# Designing a minibinder for a DUF6876 protein

The target is a DUF6876 domain-containing protein from Dyadobacter psychrotolerans, and the sequence used here may be just one domain of it.

Target sequence: MRTEKLTKADLAEFTGTEQWYRHPIVKSTLYTDGIKYVAETAGAYWLIDEIAFQQTHPLVKNEEFQVWTLNVDLEQSKAVLTCDDGNDRIIYTKQISYTDFPLEEIKIYVTDNVILLPSEY

Starting binder, 77 residues: KISAEQFIKSYLKRFVDYLVDFLKFFIEIPEEVKDDDDDDEETEEEYEEMLKQMIKYFKQFMKEIPQRLLKYMKEQQ

A model of the two together, with the target as the first chain:
């Protein structure tokens, strides 16, 4: 059992970022201190990578503001990843066949080629 | 309750789906920069870096398989 677990309260503590980190594969994409914390604490770099890879998707790349949502079935250890345009219009959906991400839901924003937490926006 | 085999298949499927998205990303890059007079050396460095990151991720994934299987088996007992 982990002694430390990502919580929603932890996410709220990130109100801005002091550093920007360049995505190692998608070099045009940056992410914030809060996103780095989520990726490291929850073992969720795969999620950040998926968001970054989709920045070339025709429907995604044309959205100036993107809301990515991971909805997790904690009992089944699976999830659904969606991107919407900030107005609840879903433009991308992917089924995630396995994840041990510890929260039932996390929202992640992308704007200006930066992946960030809503609390950092 | 699902079998250990089905659990492993679900975990592997996530990895396969990740690789597909990586490859789609890799294929999609050239069209927007195709008409530029880019230096081939810069393109080769980007390609090598992408391969290094993919290999690093694959090694991480392989290391995690036994740990994930053990966790799953404990939760079923």
């Amino acid at each position: 059992m982990r002694t430390e677990k990502l919580t929603k309260a932890d996410l709220a503590e990130f109100t801005g970022t002091e550093q920007w980190y360049r995505h190692p594969i998608v070099k045009s994409t940056l992410y914030t201190d809060g996103i780095k914390y989520v990726a490291e604490t929850a073992g969720a770099y795969w999620l950040i990578d998926e968001i970054a890879f989709q920045q070339t998707h025709p429907l995604v790349k044309n959205e100036e503001f993107q809301v990515w949502t991971l909805n997790v079935d904690l009992e089944q250890s699976k999830a659904v990843l969606t991107c919407d345009d900030g107005n609840d219009r879903i433009i991308y959906t992917k089924q995630i066949s396995y994840t041990d991400f510890p929260l039932e839901e996390i929202k992640i924003y992308v704007t200006d080629n930066v992946i960030l937490l809503p609390s950092e926006y | 309750k699902i079998s250990a085999e089905q659990f492993i298949k679900s975990y592997l499927k996530r990895f396969v789906d990740y690789l597909v998205d990586f490859l789609k990303f890799f294929i999609e890059i050239p069209e927007e920069v195709k008409d530029d007079d880019d230096d081939d050396e810069e393109t080769e460095e980007e390609y090598e870096e992408m391969l290094k990151q993919m290999i690093k991720y694959f090694k991480q994934f392989m290391k995690e398989i036994p740990q994930r299987l053990l966790k799953y088996m404990k939760e079923q007992q």

The site on the target includes a helix bearing Trp46, Asp49, Glu50, Phe53 and Gln54, a strand and loop running from Lys94 to Asp100, and loops around Ile25, Thr56 and Glu75. The binder meets it mainly through its first helix.

All structures and binding outcomes here are computational predictions, and none comes from an assay. Each variant makes one swap in the current lead, the best design so far, and is compared with it.

## Along the binder's first helix

The first variant is Phe22→Met, replacing a ring that packs on the target's Ile25 and Phe53. Applied to the starting design, it is predicted to be roughly binding-neutral, so the lead is unchanged. The binder adopts a different pose, with methionine against the target's His57. A similar outcome can therefore conceal a different interface.

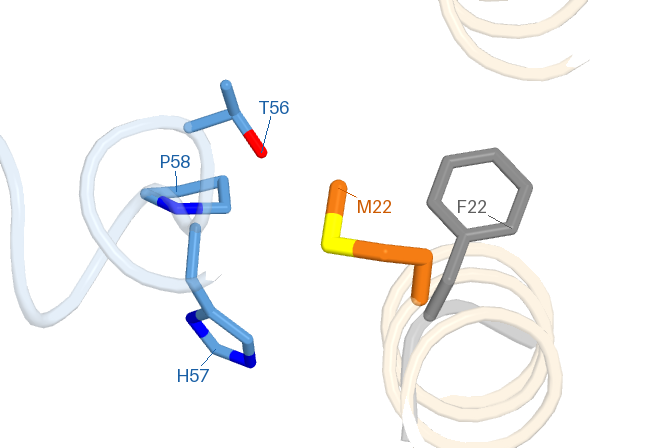
Phe22→Met near the target's Thr56, His57 and Pro58, with the old binder laid onto the new pose, the old side chain gray, the new one orange and target residues blue. In every panel, a dashed line is a polar contact in that particular model; the discussion ignores those that don't recur across predictions.

Ser10→Gly removes the side chain of a residue whose backbone hydrogen-bonds to the target's Ser97. The swap seems to enhance predicted affinity, and this variant becomes the current lead. The bond survives, and the binder's Lys1 and Ile2 now reach the target's Glu75, Gln76 and Tyr98, although binder residues 14 and 17 give up some contact. Glycine usually costs helix stability, but here it may allow a closer approach.

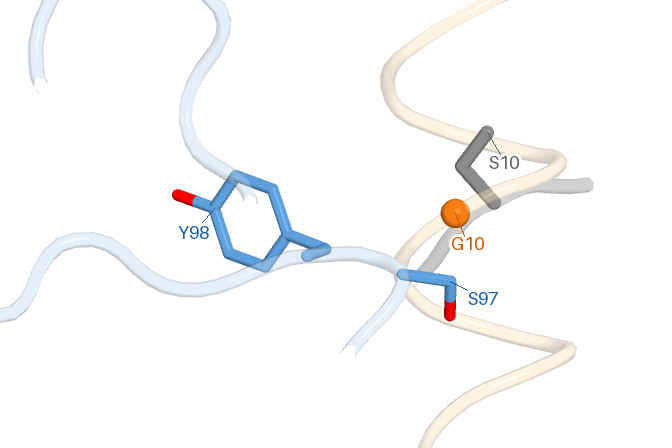
Ser10→Gly beside the target's Ser97 and Tyr98.

Tyr11→Arg replaces a ring that packs on the target's Tyr98. The mutation severely compromises predicted affinity and is dropped. No reliable bound arrangement emerges, so there are no new contacts to read. A flexible, charged chain is plausibly a poor substitute for ring-against-ring packing.

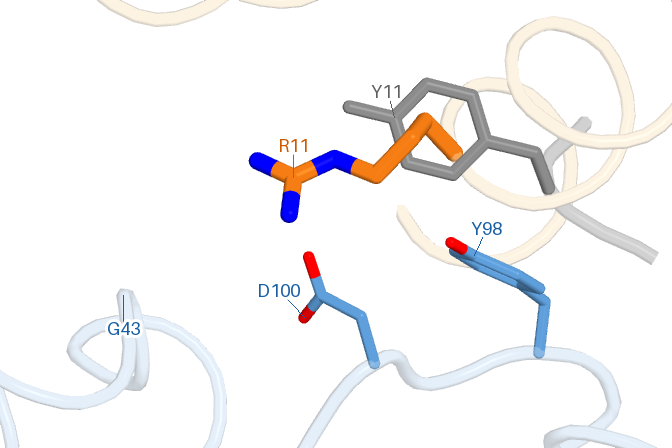
Tyr11→Arg with the target's Gly43, Tyr98 and Asp100.

Tyr18→Leu changes a residue that hydrogen-bonds to the target's Asp49 and packs on Asp49 and Phe53. Applied to the current lead, it favors predicted binding and is carried forward. Leucine cannot make the hydrogen bond, but its packing extends to the target's Trp46 and Glu50. A compact hydrophobic side chain probably fits this face of the target helix better than a long ring.

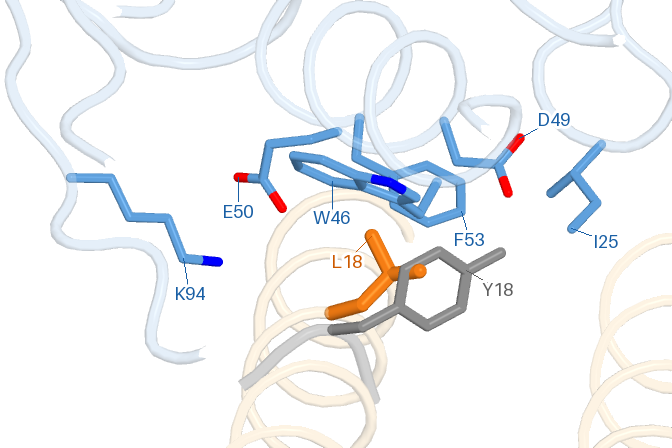
Tyr18→Leu among the target's Trp46, Asp49, Glu50 and Phe53.

Phe22→Arg puts a charge in place of the ring lying on the target's Ile25 and Phe53. It seems to diminish computed affinity sharply, and phenylalanine stays. In a changed pose, arginine packs on the target's Phe53, Thr56 and His57 and hydrogen-bonds to Gln54 and Thr56. Since methionine is tolerated, the likely problem is a charge at a position suited to nonpolar side chains.

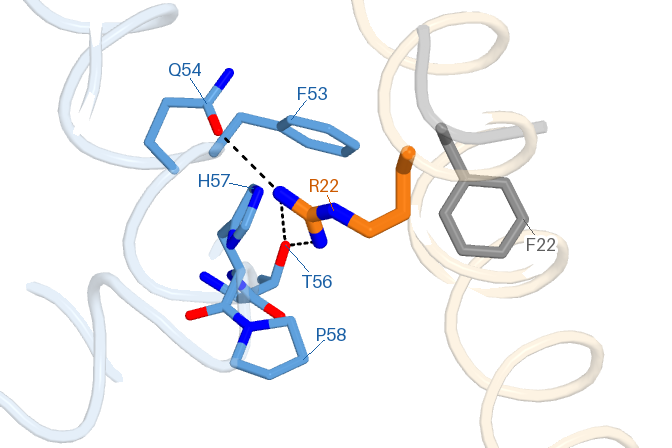
Phe22→Arg near the target's Phe53, Gln54, Thr56 and His57, with the old binder laid onto the new pose.

Asp21→Ser alters a residue with mixed surroundings. The aspartate forms a salt bridge with the target's Lys94, hydrogen-bonds to Gln54 and packs on Phe53, but also lies against the like-charged Glu50. The mutation boosts predicted affinity and joins the lead. Serine hydrogen-bonds to Glu50, Gln54 and Lys94 while still touching Phe53, and the binder's Asp17 regains a backbone bond to Lys94. Relieving the repulsion apparently outweighs losing the salt bridge.

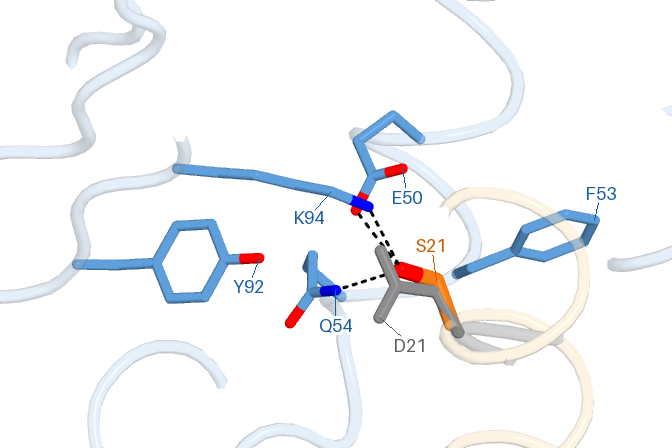
Asp21→Ser among the target's Glu50, Phe53, Gln54 and Lys94.

Tyr11→Arg returns in this updated background, where the tyrosine still rests on the target's Tyr98. It strongly disfavors predicted binding and is rejected. Again the binder has no dependable placement, suggesting that the gains at positions 18 and 21 cannot make up for this ring.

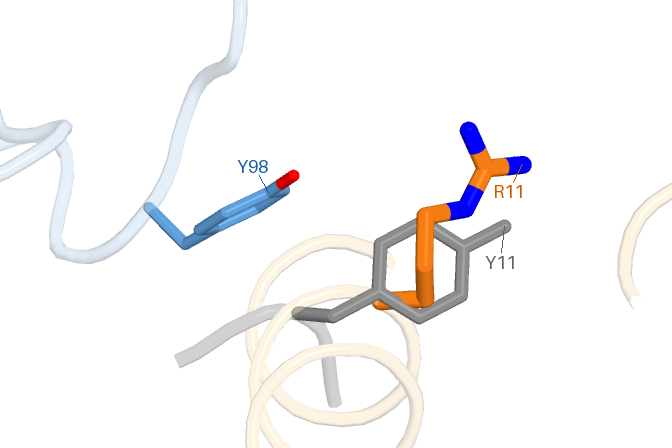
Tyr11→Arg beside the target's Tyr98.

Leu18→Ile changes only the shape of a side chain packed on the target's Trp46, Asp49, Glu50 and Phe53. The swap seems to diminish predicted affinity, so leucine remains. Isoleucine keeps Trp46 and Phe53 but loses the acidic pair, and gains elsewhere, including a salt bridge from the binder's Lys71 to the target's Asp100, do not compensate. Branching nearer the backbone probably covers this surface less well.

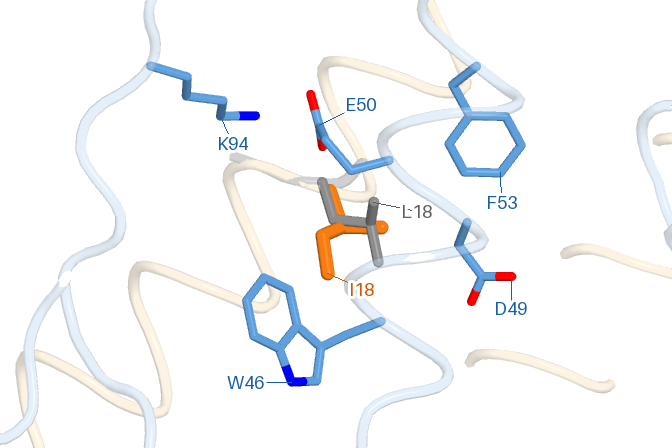
Leu18→Ile among the target's Trp46, Asp49, Glu50 and Phe53.

## The Thr56 side of the site

Phe25→Tyr adds a hydroxyl to a binder ring that packs on the target's Val26, Phe53 and Thr56. The mutation badly compromises predicted affinity and is not kept. Tyrosine retains that packing and adds the target's Ile25, while the binder's Glu28 loses a hydrogen bond to Thr56. These contacts hardly explain so large a drop, though burying an unpartnered hydroxyl could be costly.

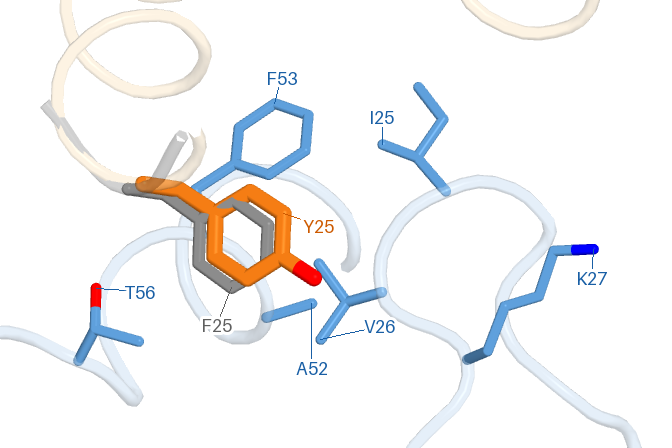
Phe25→Tyr among the target's Ile25, Val26, Phe53 and Thr56.

Glu32→Leu replaces a binder loop residue that forms a salt bridge with the target's Lys61. Applied to the current lead, it is about binding-neutral in the prediction and is not adopted. Leucine only grazes the target's Thr56. The lost bridge probably contributes little, as is common for ion pairs exposed to water.

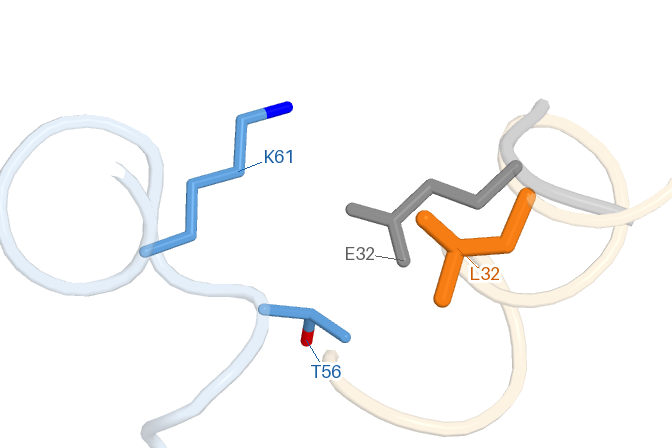
Glu32→Leu near the target's Thr56 and Lys61.

## The strand and loop from Lys94 to Tyr98

Arg14→Asn shortens a residue that packs on the target's Trp46 and Ile96 and hydrogen-bonds to Ser97 and the backbone of Tyr98. It seems to diminish predicted affinity greatly, and arginine is retained. Asparagine bonds to the backbone of Ser97 and Tyr98, but the packing disappears, as do the backbone bonds made by the binder's Gly10 and Asp17. Arginine's long hydrocarbon stem likely matters alongside its polar tip.

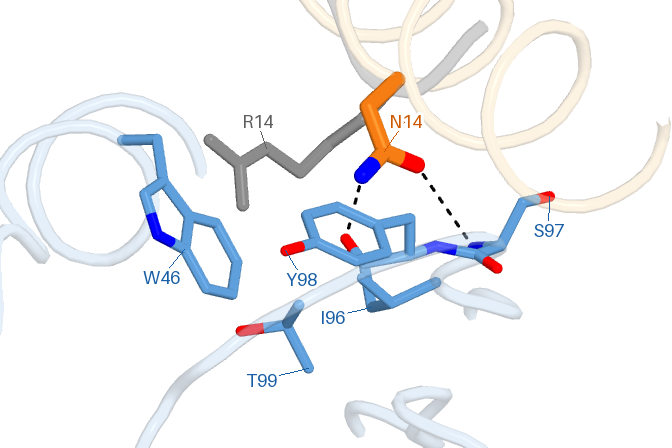
Arg14→Asn near the target's Trp46, Ile96, Ser97 and Tyr98.

Asp17→His changes a residue whose backbone hydrogen-bonds to the target's Lys94. The mutation heavily compromises predicted affinity and is discarded. The model cannot place the binder with confidence, leaving the cause uncertain. A bulky ring, or the loss of negative charge near the lysine, may be responsible.

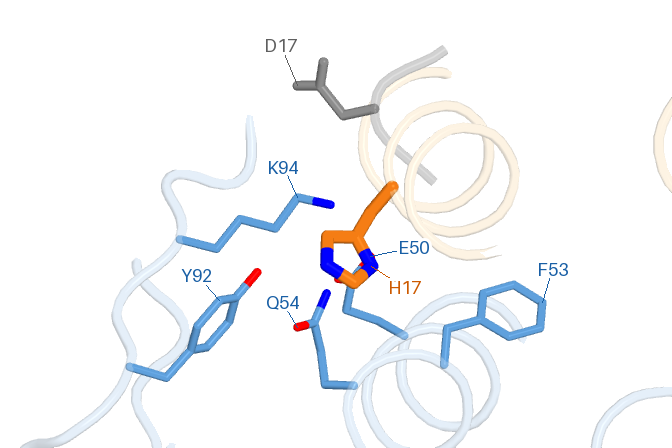
Asp17→His near the target's Glu50, Tyr92 and Lys94, with the variant laid onto the earlier design's pose.

Asp17→Glu lengthens the same residue, bonded through its backbone to the target's Lys94, and keeps its charge. This swap favors predicted binding and enters the lead. The backbone bond remains and nothing new appears, so the contacts do not explain the gain. Glutamate's greater preference for helices is one possibility.

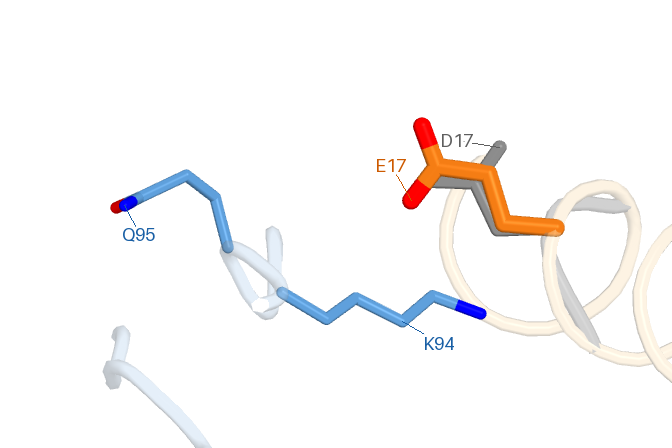
Asp17→Glu beside the target's Lys94 and Gln95.

Gly10→Leu puts a large side chain where the binder's backbone bonds to the target's Ser97. It seems to diminish modelled affinity steeply, so glycine stays. Leucine merely brushes Ser97 and Tyr98. The backbone bonds from binder positions 10 and 14 to Ser97 vanish, along with Ile2's packing. With glycine ahead of serine and leucine far behind, this position appears to have very little room.

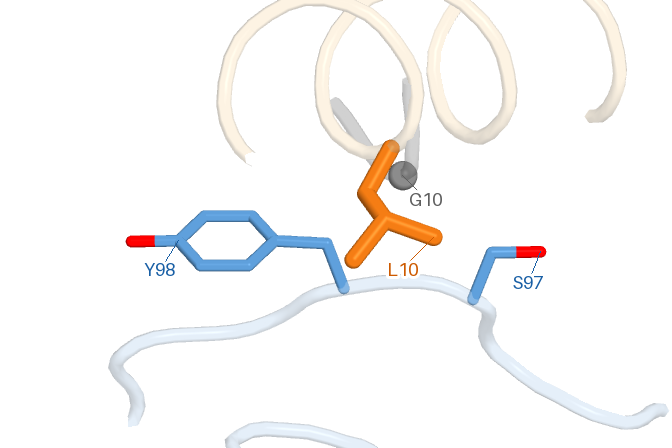
Gly10→Leu beside the target's Ser97 and Tyr98.

## The second helix and the flanks of the site

Thr43→Lys changes a residue in the binder's second helix that has no consistent contact with the target. The mutation essentially spares predicted affinity, and the lead stays as it is. Lysine finds no steady partner either, as expected for a position away from the interface.

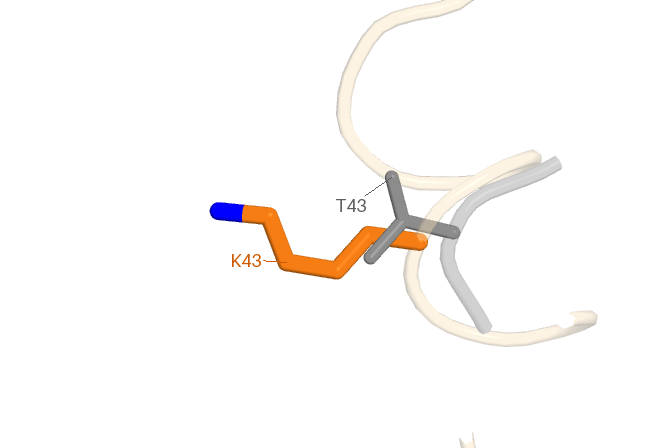
Thr43→Lys, with no target residue close enough to be drawn.

Glu28→Tyr replaces a binder residue that only skims the target's Thr56, His57 and Pro58. Applied to the current lead, it disfavors predicted binding and is set aside. The ring packs on those residues and the binder's Phe25 gains a backbone bond to Thr56, but the binder's Tyr57 loses its packing on the target's Asp49. Added contact at the edge may come at the expense of fit elsewhere.

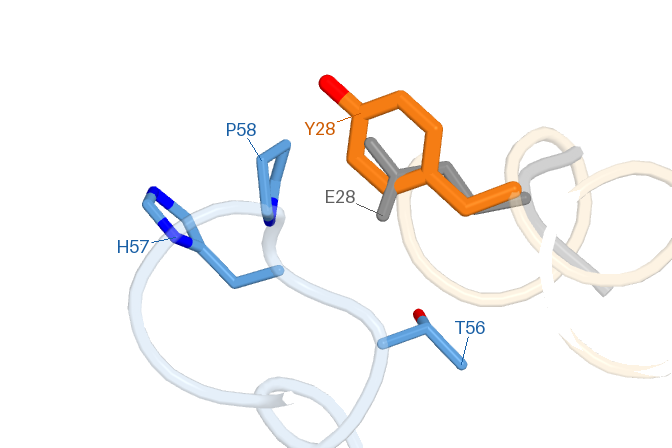
Glu28→Tyr beside the target's Thr56, His57 and Pro58.

Tyr11→Arg now appears in the lead carrying Glu17, again removing the ring from the target's Tyr98. It seems to diminish predicted affinity drastically, and tyrosine is kept. Once more no trustworthy pose results. Agreement across backgrounds strengthens the case against arginine, although no other replacement is tested here.

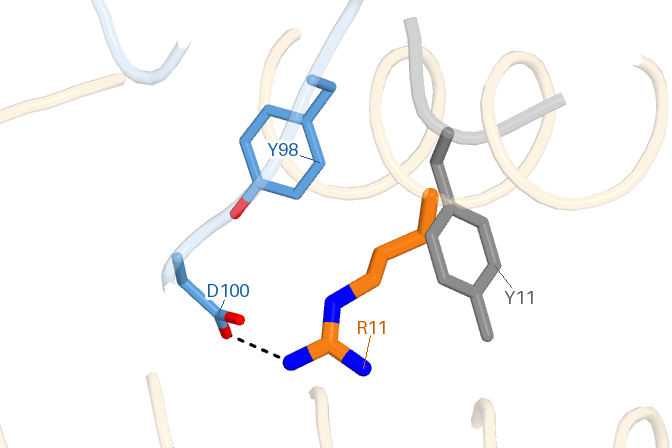
Tyr11→Arg near the target's Tyr98 and Asp100.

Phe25→Tyr is also revisited, with the binder's phenylalanine still on the target's Val26, Phe53 and Thr56. The mutation greatly compromises predicted affinity and is left out. The ring keeps its partners, the binder's Tyr57 gains packing on the target's Ile25 and Phe53, and the binder's Arg68 loses a hydrogen bond to the target's Tyr98. The lost contact differs from last time, which leaves the hydroxyl itself as the common suspect.

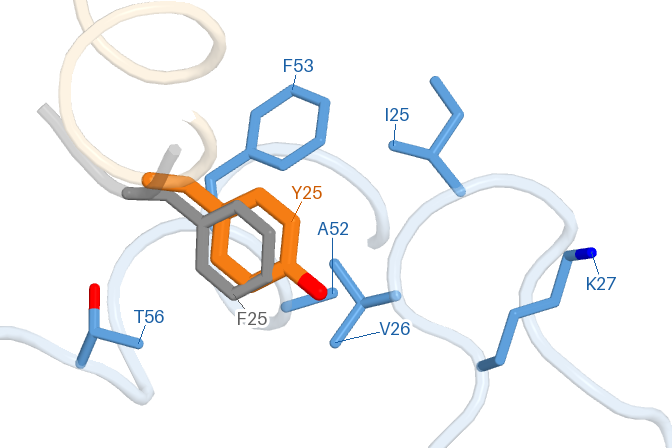
Phe25→Tyr among the target's Val26, Ala52, Phe53 and Thr56.

## What this target wants from a binder

The best design carries Ser10→Gly + Asp17→Glu + Tyr18→Leu + Asp21→Ser. It is predicted to bind far better than the starting design, and its interface is modelled with confidence.

Final binder: KISAEQFIKGYLKRFVELLVSFLKFFIEIPEEVKDDDDDDEETEEEYEEMLKQMIKYFKQFMKEIPQRLLKYMKEQQ

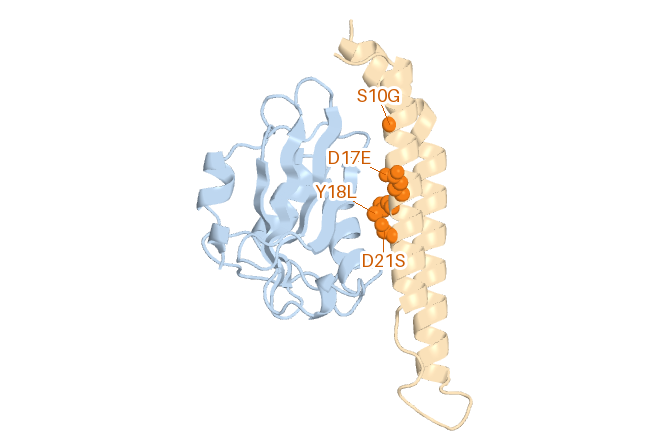
The whole final complex, with the target pale blue, the binder pale orange and the side chains that differ from the start as orange spheres.

The predictions favor a binder helix lying close against the target's Ser97 and Tyr98. That means glycine at binder position 10, the tyrosine ring at 11, and a long arginine at 14 that packs on the target's Trp46 and Ile96 while bonding to its backbone. Near the target's Lys94, they prefer glutamate at 17 and a small, neutral hydrogen-bonding serine at 21, which can also partner Glu50 and Gln54.

Around the target's Phe53, they favor nonpolar side chains of the proper shape: leucine at 18 and phenylalanine at 22 and 25. Methionine is tolerated at 22, but in another pose. The binder's Lys1, Ile2, Phe7, Lys13, Met50, Tyr57 and Arg68 add contacts whose individual value is untested, while positions 32 and 43 accept the swaps tried.

The predictions argue against bulk at 10, arginine at 11 or 22, asparagine at 14, histidine at 17, isoleucine at 18, a negative charge at 21, and tyrosine at 25 or 28. On this surface they appear to reward close fit and compatible charge more than simply adding contacts.